# Mutations in a nanobody directed at a bacterial cupin domain-containing protein

Target, a bacterial cupin domain-containing protein: MYYVREGEVAGLELPGRLWKKLVGPEDGNCRNMIFGVVIFPPGSDPGSHRHENEEEIIYVISGRGETTVEGKVYRLEPGVAVFTSPGEEHGVKNTGSEPLVLISVFSPPVRPGSYDRKEPNPSANVKEENNG

Starting binder, a 126-residue nanobody: EVQLVESGGGVVQPGGSLRLSCAASGFTFSIGTMYWYRQAAGIERELIASIFTDGSIYYVDSVKGRFTISRDNSENTMYLQMNSLRAEDTGLYYCARLEVYRRGGKVYFGKVTFYWGQGTLVTVSS

Predicted starting complex, target first:
């Protein structure tokens, strides 16, 4: 058994999104899945990826956006669930002006961000000049 | 106390330029993602530009090529350079910040909330 409040958990900054693992393999014998909250800030479009061996479910808690699965676009809004099979190319884009907040589940477990391409967020094509 | 104060709004003719500033205090400016929003009368706020902590930038399609977001961490100030202004750019312009903090190399966030400025008015009219 494992019990956790979301506000007590540290997250990760991933390309174009914030990710917070709530339950996974290192938590109370959770062996076969990982469960987290993903936040796409307004204007985020981190691009697409695929998971060779993992099933993924996302569920929209709040906000609006789009998911693209194998080239087809589906609207995201509160109450929508999306399942993607192993090997399907998919991505999420926040098309709204508010944060897009999702639950994300993988089975079997995956290391968050290990599946990202090295390419940057496609919508972020201008970088701040770095003087430091 | 977190404060965001916009300035630089005014009246300008179509095709003109304005530069908006967002002065920030009460937080570590360099570690937060910053945003510009605008709100025309009778409609909801629209995100127009974002500048992320890694320096990457987002623009909504309607302002790409005309608007430039930037920031100066030494002055705790974010800017929006607006060129080739159109009547539809008229509105109240807000800067905003997503609330997160770091501790021990990790990011913490409870509820996702924004801090907002008071807004600066931009009017594009002939």
């Amino acid at each position: 058994m494992y019990y956790v409040r979301e506000g007590e958990v540290a997250g990760l900054e991933l390309p174009g999104r914030l990710w917070k693992k709530l339950v996974g393999p290192e938590d109370g014998n959770c062996r076969n899945m990982i469960f987290g909250v993903v936040i796409f800030p307004p204007g985020s479009d981190p691009g697409s990826h695929r998971h060779e061996n993992e099933e993924e479910i996302i569920y929209v808690i709040s906000g609006r956006g789009e998911t693209t699965v194998e080239g087809k676009v589906y609207r995201l809004e509160p109450g929508v669930a999306v399942f993607t099979s192993p090997g399907e190319e998919h991505g999420v884009k926040n098309t709204g002006s508010e944060p897009l907040v999702l639950i994300s589940v993988f089975s079997p477990p995956v290391r968050p961000g290990s599946y990202d391409r090295k390419e940057p967020n496609p919508s972020a094509n201008v970088k701040e000049e770095n003087n430091g | 106390e977190v404060q965001l104060v916009e300035s630089g709004g005014g009246v300008v003719q179509p095709g003109g330029s304005l530069r908006l500033s967002c002065a920030a205090s009460g937080f570590t400016f360099s570690i937060g993602t910053m945003y510009w929003y605008r709100q025309a009368a009778g409609i909801e706020r629209e995100l127009i530009a974002s500048i992320f902590t890694d320096g990457s930038i987002y623009y909504v399609d309607s302002v790409k090529g005309r608007f430039t977001i930037s920031r100066d961490n030494s002055e705790n100030t974010m800017y929006l350079q607006m060129n080739s202004l159109r009547a539809e750019d008229t509105g109240l312009y807000y800067c905003a910040r997503l609330e997160v903090y770091r501790r021990g190399g990790k990011v913490y966030f409870g509820k996702v909330t924004f801090y907002w400025g008071q807004g600066t008015l931009v009017t594009v009219s002939s």

The site comprised the target's G11–E13 strand, nearby strand residues L18, K20 and I39, and loops around P42 and S97–P99. In the starting design, the binder's third complementarity-determining region (CDR3) covered the strands and reached both prolines, while CDR2 and framework residues met the loops. Residues are numbered sequentially along each chain, not by an antibody scheme. All structures and binding effects were computed and would need to be confirmed by experiment.

1. Consider T53S with G110R, a pair predicted to improve binding. In CDR2, T53 had only grazed target E13, whereas S53 hydrogen-bonded to it. In CDR3, R110 replaced glycine's faint contacts with packing on target A10 and a backbone hydrogen bond to target K20. The pose shifted, adding a backbone pairing between binder V107 and target E13. Neither mutation was tested alone, and both entered the running best.

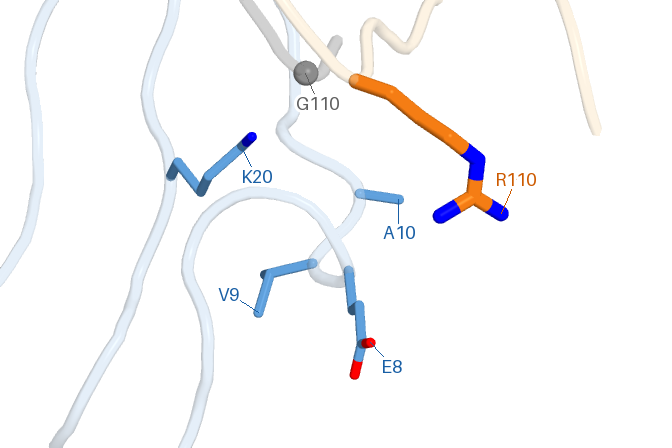
G110R near target E8, V9, A10 and K20 (blue), with the old side chain gray, the new one orange and the old binder laid onto the new pose. In every panel, a dashed line is a polar contact in that particular model; a bond that most other predictions lack is treated as absent in the text.

2. R110A with F114Y weakened predicted binding. Binder R110 had contacted target A10 and K20, and binder F114 had rested on target P42 and P99. The variant could not be placed reliably, so any cost of shortening the arginine or adding a hydroxyl beside the prolines remained conjecture.

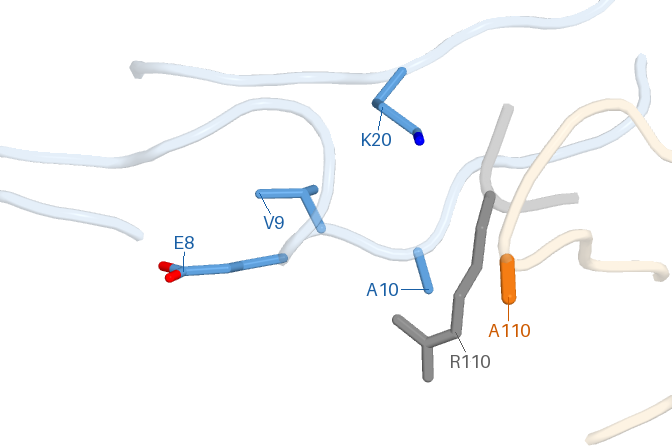
R110A beside target E8, V9, A10 and K20.

3. The I31T variant was predicted to associate less readily than the running best. This CDR1 isoleucine had made no steady contact with the target, and the variant had no dependable pose. The contacts did not explain the loss.

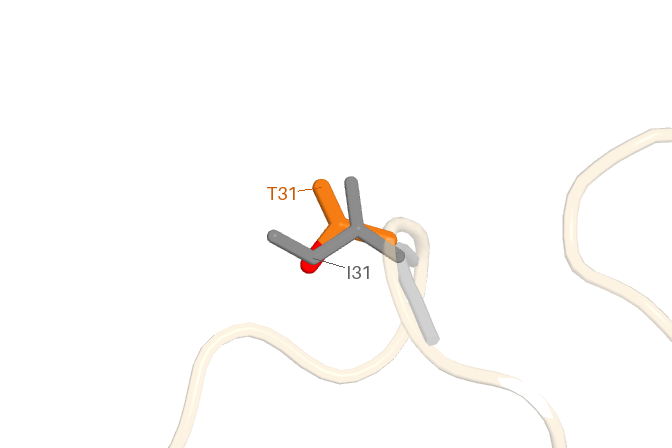
I31T laid onto the earlier design's pose, with no target residue close enough to draw.

4. F109N with R110Y worsened computed binding. Binder F109 had paired its backbone with target G11 and nestled among target L18, W19, K20 and I39. A small polar asparagine would probably cover this largely nonpolar patch poorly. However, binder R110 was replaced too and the new pose was uncertain, so the cause could not be isolated.

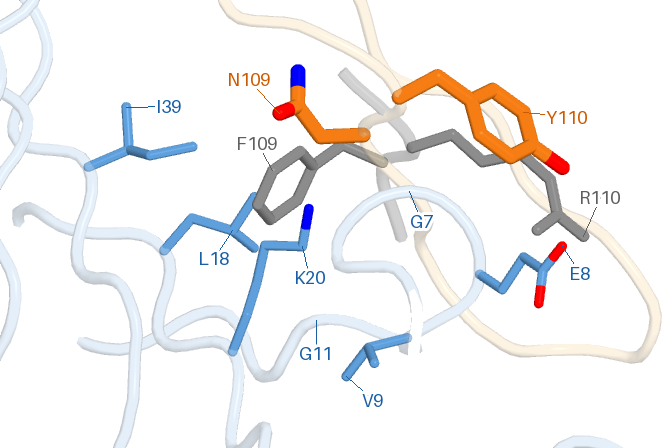
F109N and R110Y among target residues including E8, G11, L18, K20 and I39.

5. K106V with F114T left predicted binding about unchanged, and the running best was kept. Binder position 106 went from packing on target L12 to brushing it, and T114 retained only a faint touch on target P99 where F114 had covered both prolines. Binder I57 gained a backbone pairing with target V126 and contact with target E128, which may have offset these losses.

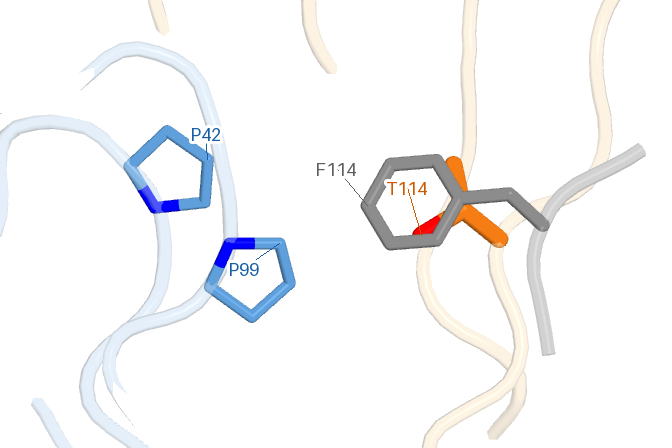
F114T beside target P42 and P99.

6. The variant carrying S53K and Y58Q was expected to associate less readily than the running best. Binder S53 had hydrogen-bonded to target E13, and binder Y58 had lain against target G43. No reliable pose showed whether lysine reached the glutamate; its length, the loss of the aromatic ring, or both may have mattered.

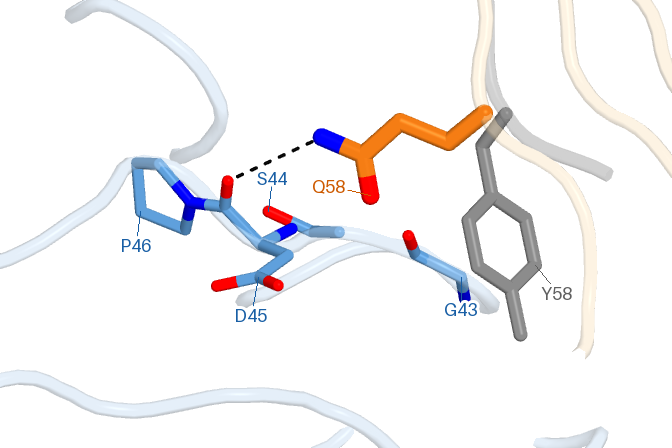
Y58Q near target G43, S44, D45 and P46.

7. Consider V107N, which was predicted to improve binding. Binder N107 preserved valine's backbone pairing and packing with target E13 and added a hydrogen bond to it. An amide can donate to a carboxylate as valine cannot, which plausibly explained the gain. Elsewhere, binder G55 paired backbones with target E128 and binder F109 reached target L12, while binder F52 left target P41. This variant became the running best.

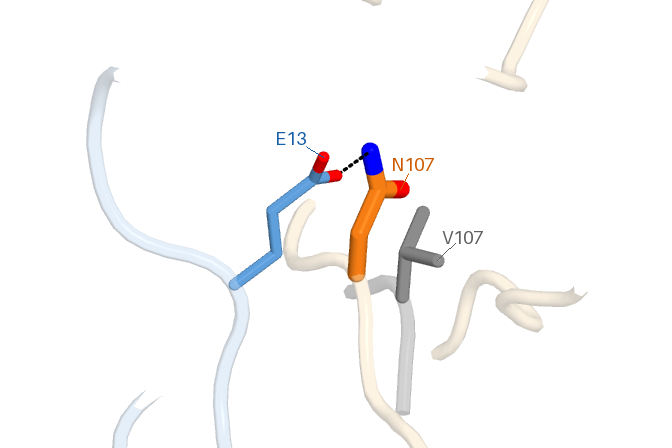
V107N beside target E13.

8. L98M with K106D greatly weakened predicted binding. In CDR3, L98 had rested against target L18, and K106 against target L12. Aspartate may have been unwelcome near an acidic stretch of the target, or methionine may have fitted less well than leucine. Without a trustworthy pose, neither explanation could be checked.

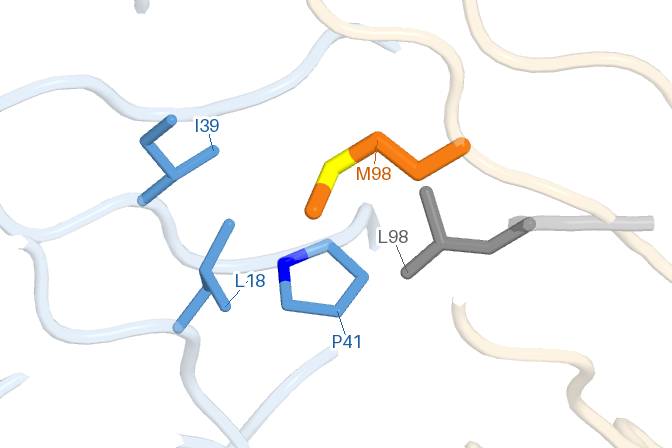
L98M near target L18, I39 and P41.

9. The variant carrying Y35M and Y59A was predicted to associate far more readily than the running best, and replaced it. In CDR1, M35 packed against target P42 as tyrosine had, while in CDR2, A59 gave up a marginal contact with target V126. Binder T33 and F52 gained packing on target P41, and binder R110 lost its packing on target A10. The slimmer methionine may have let the proline loop settle closer, but the mutations were not separated, and the contacts only partly explained so large a gain.

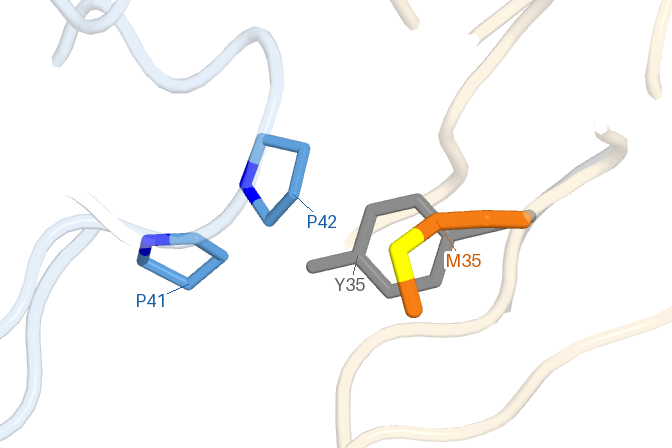
Y35M beside target P41 and P42.

10. F52W made computed binding far worse. Binder F52 had fitted against target P41, G43 and S44, whereas W52 met target G16 and S44 in a shifted pose. Binder T33 gained a hydrogen bond to target E13, but binder T33, M35 and Y37 lost packing on target P41, P42 and S97, respectively. The larger ring probably pushed the binder away from these loops.

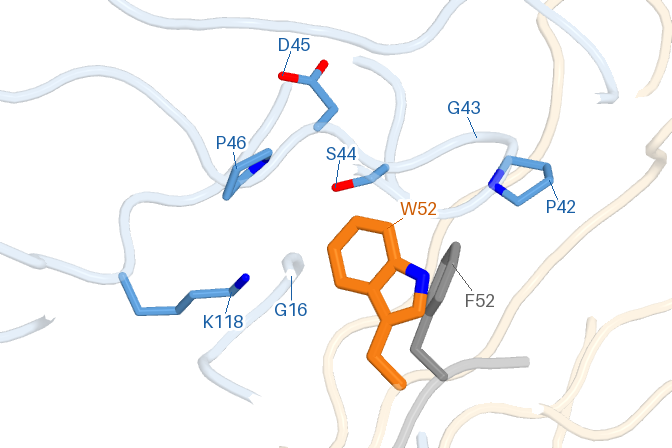
F52W among target residues including G16, P42, G43 and S44.

11. G55N with L98E weakened predicted binding. Binder position 55 lost only a glancing contact with target E128. Binder E98 kept leucine's contact with target L18 but lost target P41 and brought a negative charge close to target E13. Repulsion was a plausible cause, although it was not isolated.

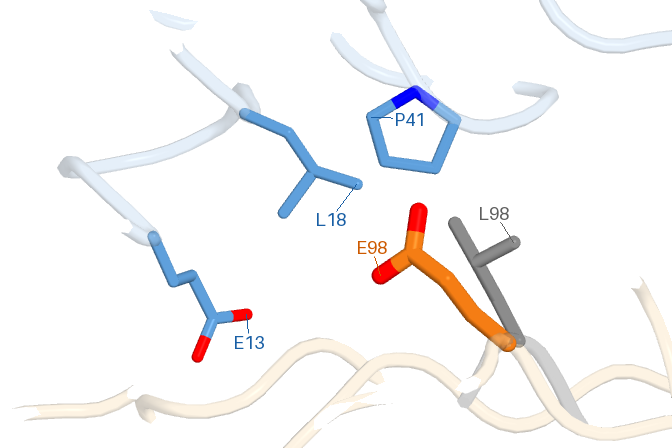
L98E near target E13, L18 and P41.

12. The N107M variant was expected to associate less readily than the running best. Binder M107 lost both kinds of hydrogen bond to target E13, paired its backbone with target G11 instead, and spread over target G11–E13 and L18. The pose shifted, with binder K106 and Y108 moving from target L12 toward A10 and binder F109 losing its backbone pairing. Broader packing apparently did not compensate for this slip along the strand.

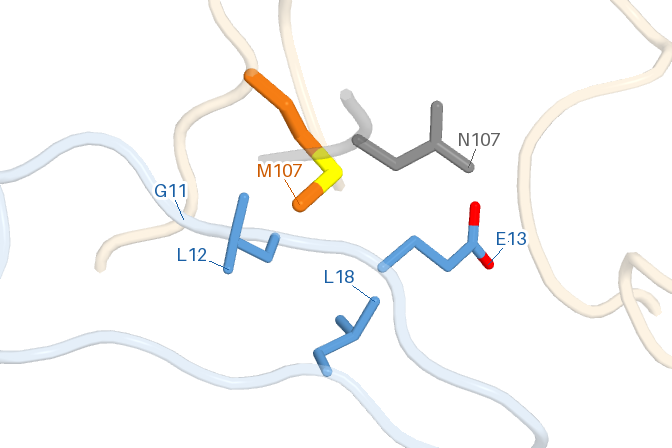
N107M near target G11, L12, E13 and L18, with the old binder laid onto the new pose.

13. Consider G55R, which left computed binding about the same and was not carried forward. Like the glycine before it, binder R55 only skimmed target E128. The opposite charges formed no salt bridge, suggesting that this peripheral position contributed little.

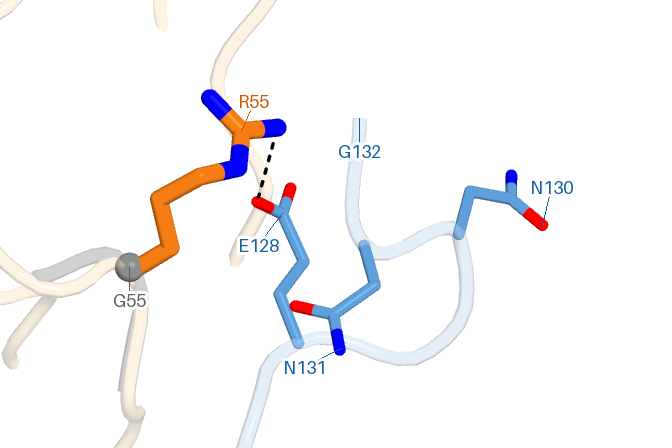
G55R near target E128, N130, N131 and G132.

14. G32K sharply weakened predicted binding. In CDR1, G32 had lightly touched target E13, whereas K32 formed a salt bridge with target E129 in a different pose. The earlier arrangement may have had no room for lysine, and the new ion pair did not appear to make up for its disruption.

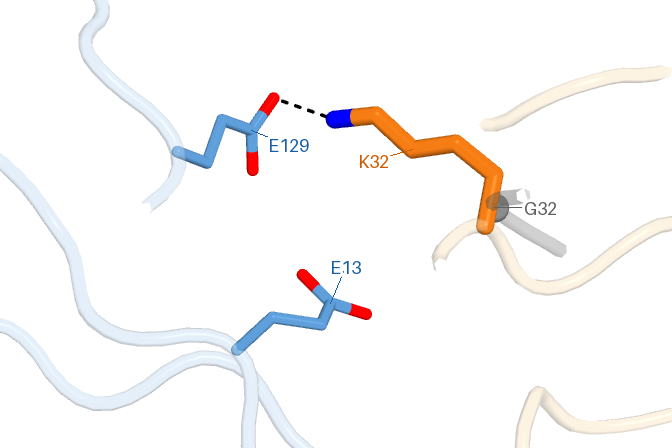
G32K with target E13 and E129.

15. The Y108N variant was predicted to associate far less readily than the running best. Binder Y108 had leaned on target L12, while N108 made no lasting contact. This single mutation suggested that the ring mattered, either by covering the leucine or by supporting the shape of CDR3.

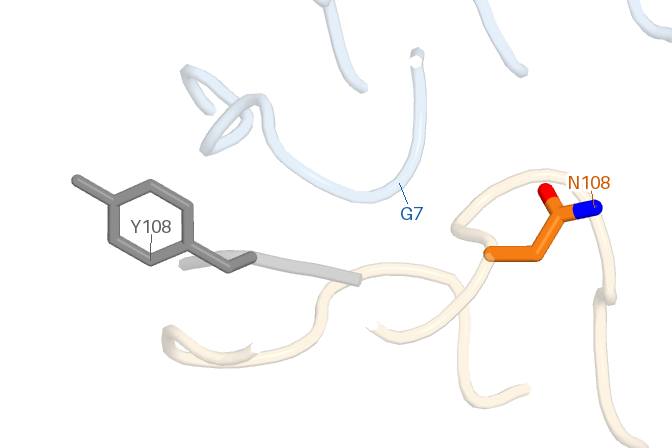
Y108N near target G7, with the old binder laid onto the new pose.

16. Y58M with F114W worsened modelled binding. Binder M58 still met target G43, and binder W114 still met target P42 and P99, but the pose shifted and binder V112 came away from target P99. Tryptophan's bulk may have displaced the valine, although a contribution from Y58M could not be excluded.

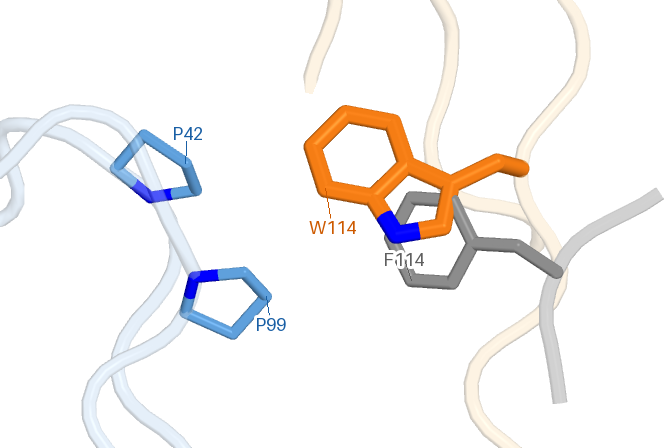
F114W beside target P42 and P99.

17. Y101D with R110G greatly weakened predicted binding. Binder position 101 merely traded a faint contact with target A10 for faint ones with G11 and L18. Binder G110 lost arginine's hydrogen bonds to target E8 and K20, and in the shifted pose binder N107 lost those to target E13. Glycine's flexibility, the added negative charge, or both may have unsettled CDR3.

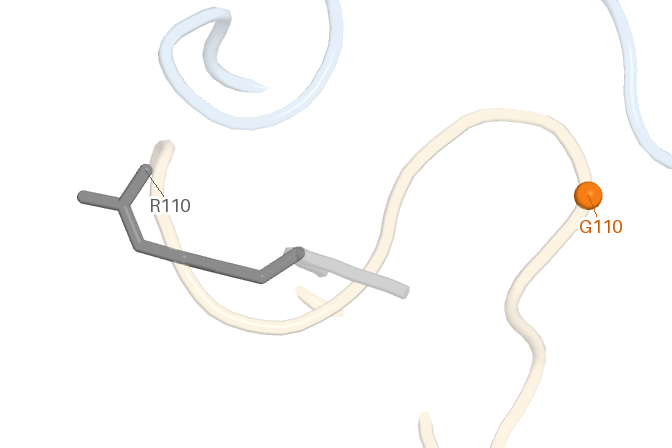
R110G with the old binder laid onto the new pose and no target residue close enough to draw.

18. The variant carrying N107K and V112F was expected to associate far less readily than the running best. Despite its complementary charge, binder K107 kept none of asparagine's contacts with target E13. Binder F112 retained valine's packing on target I39 and P99 and added V101, but binder F109 left target L12 and binder R110 lost its bond to target E8. Either the missing amide or crowding by the new ring could have loosened CDR3.

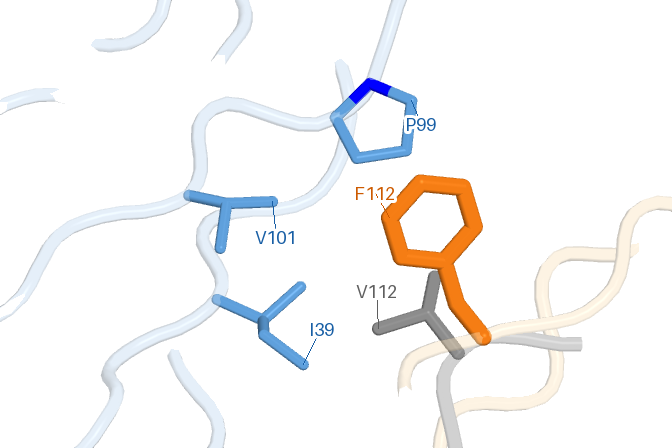
V112F near target I39, P99 and V101.

The best design overall was variant 9, which carried Y35M, T53S, Y59A, V107N and G110R. It was predicted to bind far better than the starting nanobody, and its interface was modelled with confidence.

Final sequence: EVQLVESGGGVVQPGGSLRLSCAASGFTFSIGTMMWYRQAAGIERELIASIFSDGSIYAVDSVKGRFTISRDNSENTMYLQMNSLRAEDTGLYYCARLEVYRRGGKNYFRKVTFYWGQGTLVTVSS

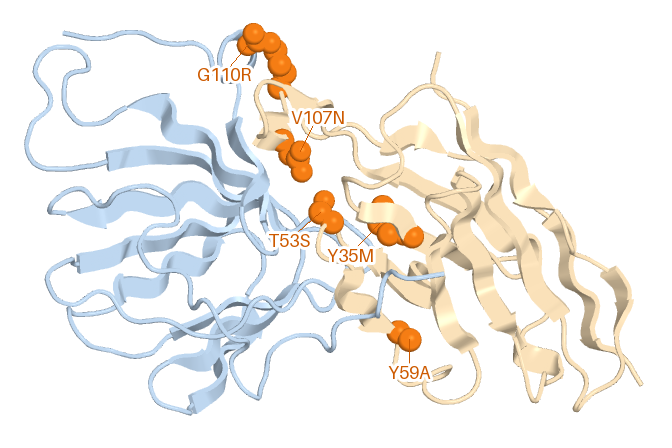
The whole final complex, with the target pale blue, the binder pale orange and the side chains that differ from the start as orange spheres.

The predictions favored a binder whose CDR3 lay along the target's G11–E13 strand, held by backbone hydrogen bonds from binder positions 107 and 109. Target E13 was best served by small neutral donors, binder N107 and S53, although only N107 was tested alone. The preferred CDR3 also had aromatic Y108 on target L12, aromatic F109 over target L18 and I39, aliphatic L98 and V112 alongside, and R110 bonded to target E8 and K20.

At the target's P41–S44 loop, the predictions favored nonpolar side chains of fitting size, with methionine at binder position 35, phenylalanine rather than tryptophan at 52, and tyrosine retained at 58. Binder F114 suited the prolines, though threonine was tolerated alongside K106V, and position 55 accepted arginine. The predictions argued against added bulk at binder positions 32 and 52, threonine at 31, methionine at 107 and loss of the ring at 108. Less certainly, because the mutations came in pairs, they disfavored acidic residues in CDR3 and lysine in place of the neutral partners of target E13.